Q: A histidine on a loop of the target, a putative gamma-glutamylcyclotransferase from seed plants, sits against the first helix of a 68-residue minibinder.

The target is: MTSANPVTVSLNNNNNVFVYGSLLADDVVRVLLHRVPQNSPATLHGYHRFSIKGRVYPAILPIESKKVTGRVLLGITAPELDILDKFEDYEYEKKLVNVSLLDTSENLQAYTYVWVNSEDPDLYGEWDFEAWKESKMKDFLNMTMGFVEEQEQPESKPRVATYESYYNQNDGNNLSS

The starting binder is: SLSSEEAYVQFFKDLRKARAIAEESKTVEEARAKLAKFKNEVPEEMKRDVEYMSDYFIKKLKERLAAQ

The two are predicted to dock like this:
Amino acid sequence: MTSANPVTVSLNNNNNVFVYGSLLADDVVRVLLHRVPQNSPATLHGYHRFSIKGRVYPAILPIESKKVTGRVLLGITAPELDILDKFEDYEYEKKLVNVSLLDTSENLQAYTYVWVNSEDPDLYGEWDFEAWKESKMKDFLNMTMGFVEEQEQPESKPRVATYESYYNQNDGNNLSS
Amino acid sequence: SLSSEEAYVQFFKDLRKARAIAEESKTVEEARAKLAKFKNEVPEEMKRDVEYMSDYFIKKLKERLAAQ
């Protein structure tokens, strides 16, 4: 019958979301959304993807003449978008942007998550997905599972606090950065 | 294939079972064996999720046992 229909909360169940960090990994998306939505490789022009001191995930900010290659997740429902908003928490601002699909060069509107602090001194370099996947993804999946379990509990923690808890619990075991 | 709502419900059913298995186990070895059996019992599309749940709850069990 009506299985968990979120009609009372949101009117738009067909959103596009451009992702450029940990959500490039299908396994992270599966843990968060419990499925892997249809998706296409895409480029966001006018942005740069930074590494962040003390974090394993990246940030983007507007930088003229730069670009970020990632993917657009298609058909994101309103409840799913709410999950993503909570996962990104207060460090990012959701913005509507235009991305170019790599396969077709078609332009598409999508939400993306832009770092709030545009003058953050902790941003540096260029974040490398393949390097992250090799050395950070397993521990990140474990932290993400903790976030998901907390969503079931009466009290939730923001992602920053969850990551800090994970980092402090991982003394001498999986610290590679 | 499952709708997003059905996937959500199934995911948390599996999560709660994996948690119960780990919480009822007295050793890491017992938990590993029971979680491996559970993984074999779920549909193919859920096995990867159950694997990550198992890793997560095994880590929590190790922490609990080390604190005793």
């Amino acid at each position: 019958m009506t299985s968990a229909n979120p009609v009372t909360v949101s009117l738009n169940n067909n959103n596009n979301v451009f992702v450029y960090g940990s959500l490039l990994a299908d396994d992270v998306v599966r843990v968060l959304l419990h499925r892997v939505p249809q998706n296409s490789p895409a480029t966001l022009h006018g942005y740069h993807r930074f590494s962040i001191k003390g974090r394993v995930y990246p940030a983007i900010l507007p930088i003229e003449s730069k670009k970020v290659t990632g993917r657009v997740l298609l058909g994101i429902t309103a409840p799913e978008l709410d999950i993503l908003d909570k996962f990104e928490d207060y460090e990012y601002e959701k913005k509507l942007v235009n991305v170019s699909l790599l396969d077709t060069s078609e332009n598409l509107q999508a939400y993306t998550y832009v770092w709030v602090n545009s003058e953050d001194p902790d941003l540096y370099g260029e974040w490398d997905f393949e390097a992250w996947k090799e050395s950070k993804m397993k521990d990140f999946l474990n932290m993400t599972m903790g976030f998901v379990e907390e969503q079931e509990q009466p009290e939730s923690k923001p992602r920053v606090a969850t990551y800090e808890s994970y980092y402090n619990q991982n003394d001498g075991n999986n610290l590679s950065s | 294939s499952l709708s997003s709502e059905e996937a959500y419900v199934q995911f948390f059913k599996d999560l709660r079972k994996a948690r119960a298995i780990a919480e009822e186990s007295k050793t890491v070895e017992e938990a590993r064996a029971k979680l491996a059996k559970f993984k074999n019992e779920v549909p193919e599309e859920m096995k990867r999720d159950v694997e990550y749940m198992s890793d997560y709850f095994i880590k929590k069990l190790k922490e609990r046992l080390a604190a005793q």

How do they meet?

A: Every structure and binding outcome here comes from computation, not experiment. On the binder's first helix, Ala7, Tyr8, Phe11 and Phe12 gather around that histidine, His34, while Arg16 and Arg19 pair with target glutamates. The binder's third helix runs from the target's Asp27 and Arg30 across Met145 to Glu149. Each candidate is made from the best design so far, called the parent, and compared with it.

Q: How would you classify the predicted effect of F11L/E63K on affinity: enhancing, neutral or detrimental?

A: Detrimental. The binder's Phe11 rests against the target's His34, Met145 and Val148, while Glu63 on the third helix has no lasting contact. The candidate cannot be placed confidently, so its new contacts are unknown. Leucine may fill the ring's space poorly, but the two edits cannot be separated.

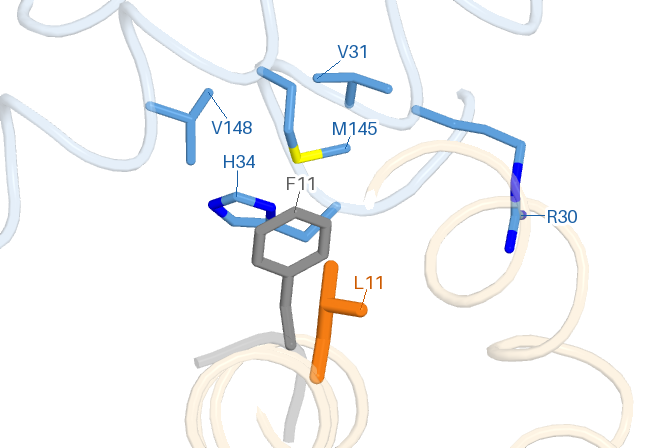
F11L laid onto the parent's pose, with the old side chain gray, the new one orange, and target residues Arg30, Val31, His34, Met145 and Val148 blue. Here and below, any dashes link polar atoms that lie close in one sampled model; the description keeps to bonds found in a majority of the models.

Q: Does modelled binding get worse or better with F12L?

A: Worse, most likely. Phe12 on the binder's first helix lies against the target's His34, Val148 and Glu152, and with leucine no reliable pose emerges. Leucine is also hydrophobic, which suggests that the size or flat face of the ring matters here.

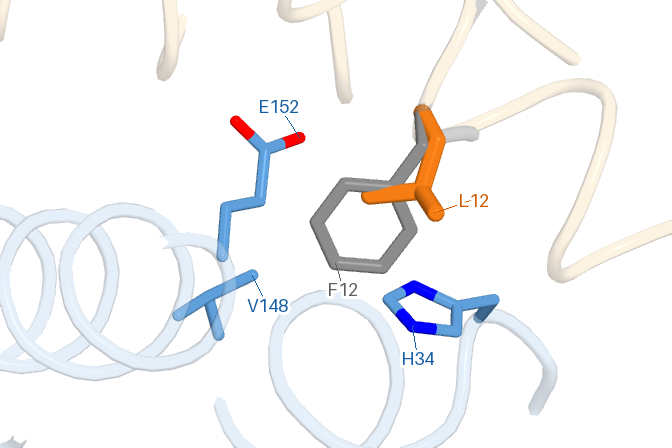
F12L beside target residues His34, Val148 and Glu152.

Q: Is R19L/F57L tolerated without loss of predicted affinity?

A: No, affinity is expected to fall. The binder's Arg19 forms salt bridges with the target's Glu149 and Glu152, and Phe57 on the third helix leans on Glu149. The candidate's placement is uncertain. Removing a positive charge beside these acids is a plausible cost, though the lost ring could also contribute.

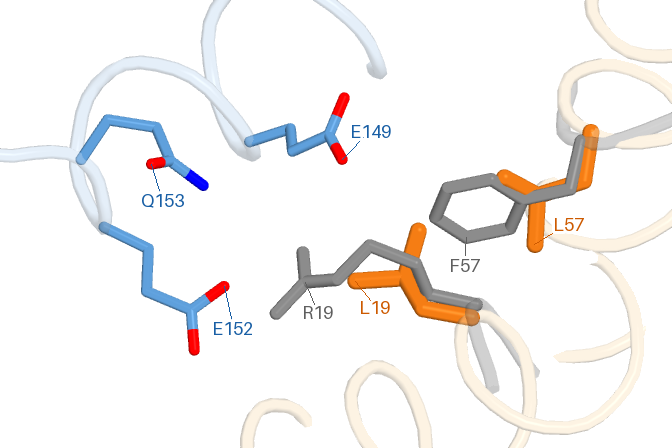
R19L/F57L laid onto the parent's pose, near target residues Glu149, Glu152 and Gln153.

Q: Is this binder improved by M53Y?

A: It appears not; predicted binding worsens. Met53 on the binder's third helix meets the target's Met145. A rigid, bulky tyrosine may not fit where flexible methionine does, although there is no trustworthy pose to confirm that. The starting design remains the parent.

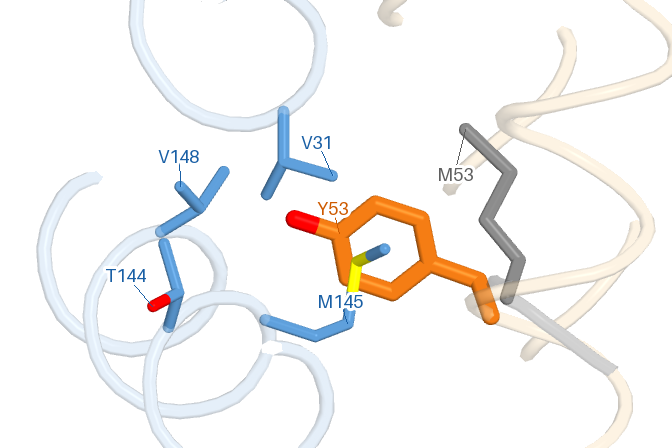
M53Y laid onto the parent's pose, near target residues Val31, Thr144, Met145 and Val148.

Q: Suppose I claim that S4P makes a better binder than the parent in the model. Agree or disagree?

A: Agree, it is predicted to bind better. Ser4, early in the binder's first helix, only grazes the target's Arg35 and Glu80, whereas proline settles against Arg35. The binder's Val9 also gains contact with the target's Val160, and its Tyr52 with the target's Val31. Proline restricts the backbone and often suits a helix's first turn, so it may steady this end. S4P is carried forward.

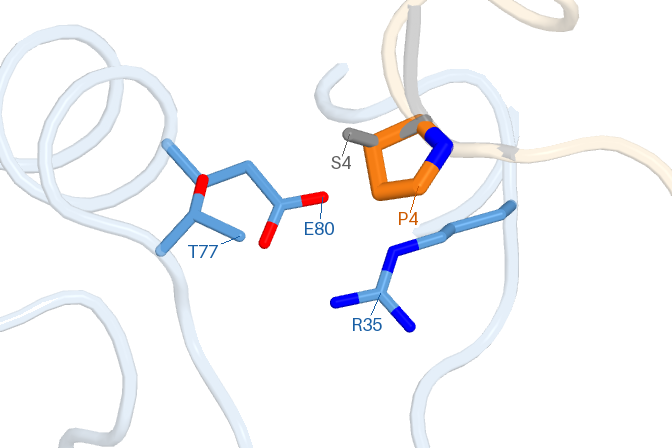
S4P, with the old binder laid onto the new pose, near target residues Arg35, Thr77 and Glu80.

Q: Is Y8S enhancing, neutral or detrimental for computed affinity?

A: Enhancing, and by a large margin. In the parent, Tyr8 presses on the target's His34, Arg159 and Tyr163. Serine keeps only His34 as a partner, but now hydrogen-bonds to it. The binder's Ala7 and Val9 lose their packing on the target's His34 and Val160, respectively. A small polar partner apparently suits the histidine better than a bulky one that touches more. Y8S joins the parent.

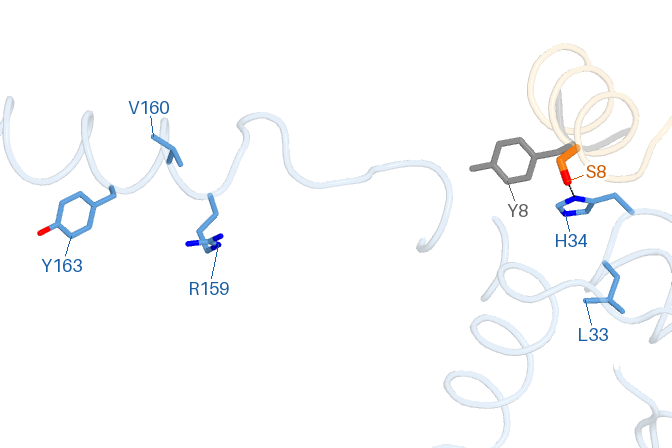
Y8S among target residues Leu33, His34, Arg159, Val160 and Tyr163.

Q: Can the binder take Y52I without losing affinity in the model?

A: Yes, and predicted affinity even improves. Tyr52 on the third helix hydrogen-bonds to the target's Asp27 and rests on Asp27, Val31 and Leu141. Isoleucine gives up the hydrogen bond and Leu141, but keeps the other packing and reaches Met145. The binder's Arg48 now also packs against the target's Asp27, and its Tyr56 gains a backbone hydrogen bond with the target's Asn142. A compact, branched hydrophobe probably fits this patch better. The edit is kept.

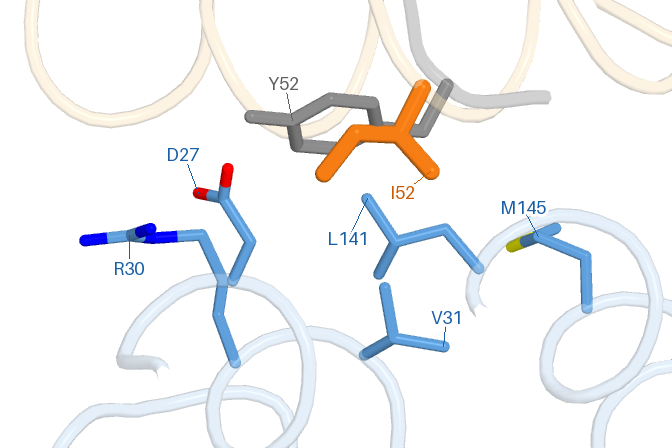
Y52I with target residues Asp27, Arg30, Val31, Leu141 and Met145.

Q: Does R48Y improve the binder?

A: Apparently not; modelled binding weakens. Arg48 on the third helix lies along the target's Asp27 and Arg30, forming a salt bridge with the aspartate. Tyrosine still touches Asp27 and hydrogen-bonds to it, but the binder's Ile52 loses its contact there. A neutral hydrogen bond seems a poor substitute for the charge pair.

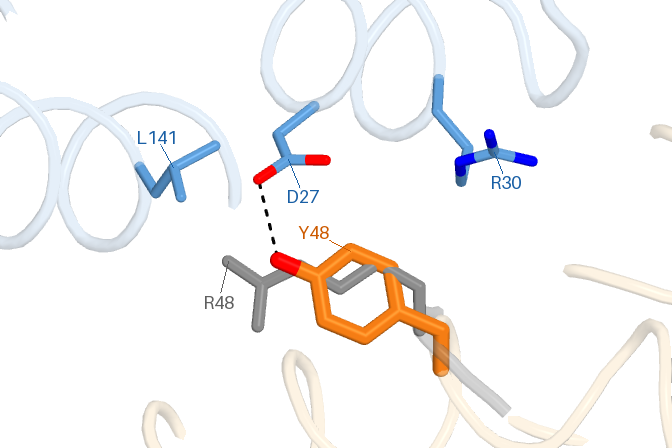
R48Y near target residues Asp27, Arg30 and Leu141.

Q: My claim is that F12W/D49T is a better predicted binder than the parent. Do you agree?

A: I agree, it is expected to bind better. The binder's Trp12 covers the same target residues as phenylalanine did, His34, Val148 and Glu152, with a broader ring. On the third helix, Asp49 had a salt bridge with the target's Arg30, which Thr49 scarcely reaches. The backbone hydrogen bond between binder Tyr56 and target Asn142 also goes. The larger ring may outweigh these losses, but neither edit is tested alone. Both pass into the parent.

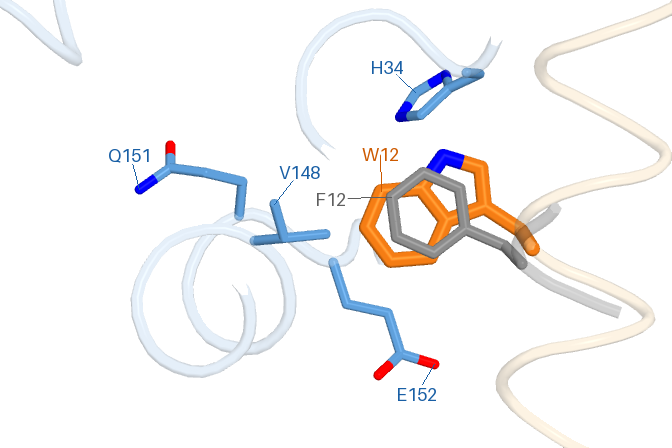
F12W against target residues His34, Val148, Gln151 and Glu152.

Q: How does L15S rate for predicted affinity: enhancing, neutral or detrimental?

A: Detrimental. Leu15 on the first helix only brushes the target's Met145, Val148 and Glu152, and serine brushes Met145 alone. Packing on Met145 shifts from the binder's Ile52 to its Met53. Such faint contacts explain little; leucine may instead support the helix and its interface neighbours.

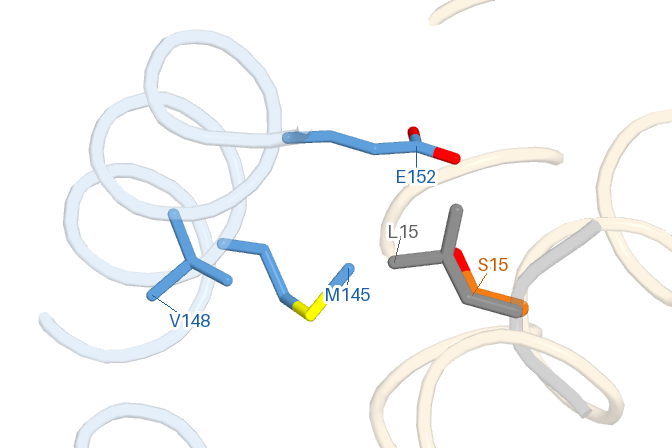
L15S near target residues Met145, Val148 and Glu152.

Q: With P4Q/L15N, is binding expected to get worse or better?

A: Worse, most likely. The binder's Gln4 keeps proline's contacts with the target's Arg35 and Thr77 and adds Glu80. Its Asn15 trades leucine's light contacts for a hydrogen bond to the target's Glu149. That glutamate, however, loses its hydrogen bond with binder Tyr56 and its salt bridge with binder Lys60, while binder Met53 gains contact with target Met145. Trouble from a polar residue at position 15 would fit L15S, though losing proline may matter too.

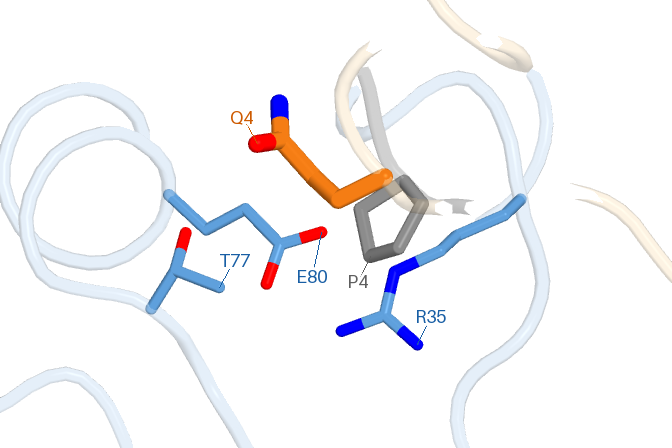
P4Q beside target residues Arg35, Thr77 and Glu80.

Q: Is A7N/K59Y tolerated?

A: Yes, with predicted affinity about unchanged. Ala7 on the first helix hardly reaches the target's His34 and Arg35, and asparagine rests against both. On the third helix, position 59 only skims the target's Asn142, as either lysine or tyrosine. The added contact brings no evident net gain, so the parent stays.

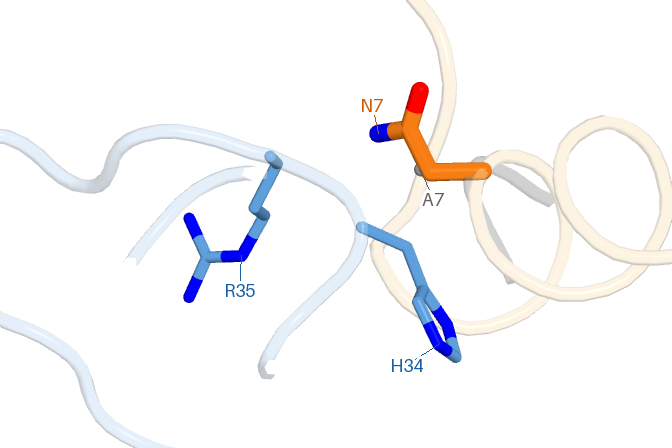
A7N next to target residues His34 and Arg35.

Q: Is the binder any better for D55T?

A: It appears not; computed binding hardly changes. Asp55 on the third helix makes only glancing contact with the target's Asn142, as does threonine. The negative charge seems to contribute little there.

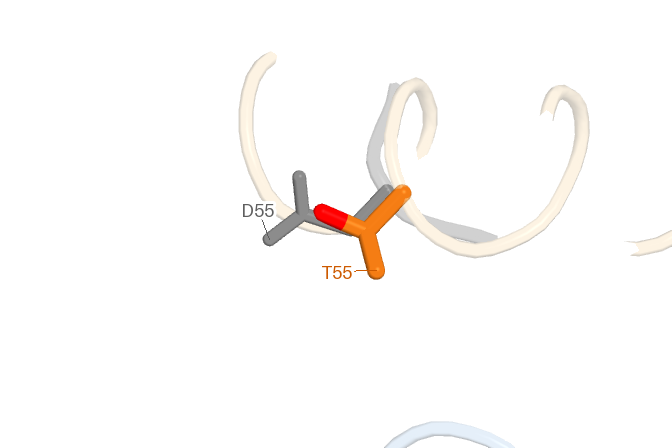
D55T, with no target residue close enough to be drawn.

Q: Claim: R48N/F57H outdoes the parent in modelled binding. Agree or disagree?

A: Disagree; it is predicted to bind worse. The binder's Asn48 hydrogen-bonds to the target's Asp27, but lacks arginine's salt bridge and packing. Its His57 hydrogen-bonds to the target's Glu149, where phenylalanine packed. Binder Leu15 and Met53 gain contact with target Met145, without making up the difference. The missing charge echoes R48Y, although the edit at position 57 may share the cost.

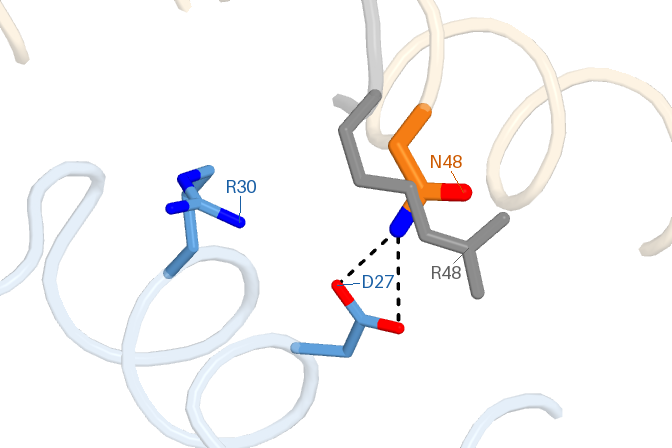
R48N near target residues Asp27 and Arg30.

Q: Does predicted binding get worse or better with D55N?

A: Most likely neither. Asparagine keeps roughly the shape of the binder's Asp55 without the charge, and likewise barely reaches the target's Asn142. As with threonine, this suggests a position at the margin of the interface.

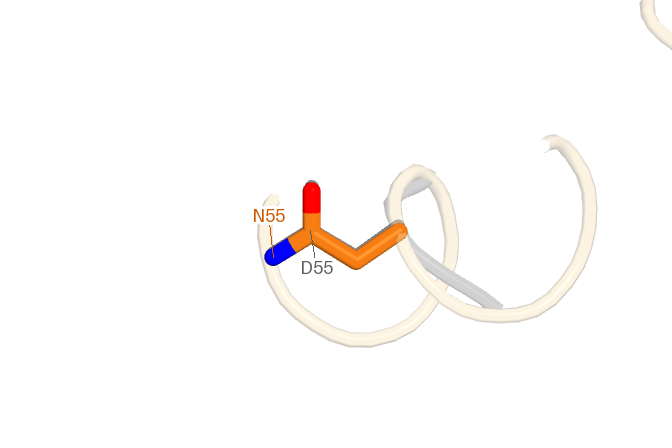
D55N, with no target residue near enough to appear.

Q: Which design ranks best overall?

A: The one carrying S4P/Y8S/F12W/D49T/Y52I. It is predicted to bind far better than the start, with a confidently modelled interface.

Its sequence is: SLSPEEASVQFWKDLRKARAIAEESKTVEEARAKLAKFKNEVPEEMKRTVEIMSDYFIKKLKERLAAQ

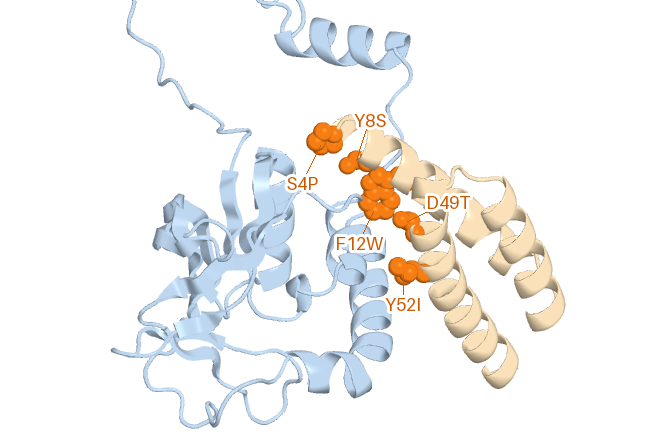
The whole final complex, with the target pale blue, the binder pale orange and the side chains that differ from the start as orange spheres.

Q: What does this target want from a binder?

A: On the binder's first helix, the predictions favor proline at position 4, against the target's Arg35 and Thr77, and a small hydrogen-bonding serine at 8, beside His34. Aromatic rings at 11 and 12 cover the target's His34 and Val148, though tryptophan's advantage at 12 is seen only together with D49T. On the third helix, they favor a branched hydrophobe at 52, against the target's Val31 and Met145, and retain the binder's Tyr56 and Phe57 against the target's Glu149.

Around that core, they favor positive binder side chains facing the target's acids: Arg48 at Asp27, Arg16 at Glu152, Lys60 at Glu149, and Arg19 between those glutamates. Binder position 55 appears tolerant. The predictions argue against leucine at 12, tyrosine at 53, a polar residue in place of Leu15, and trading the salt bridge at 48 for a neutral hydrogen bond.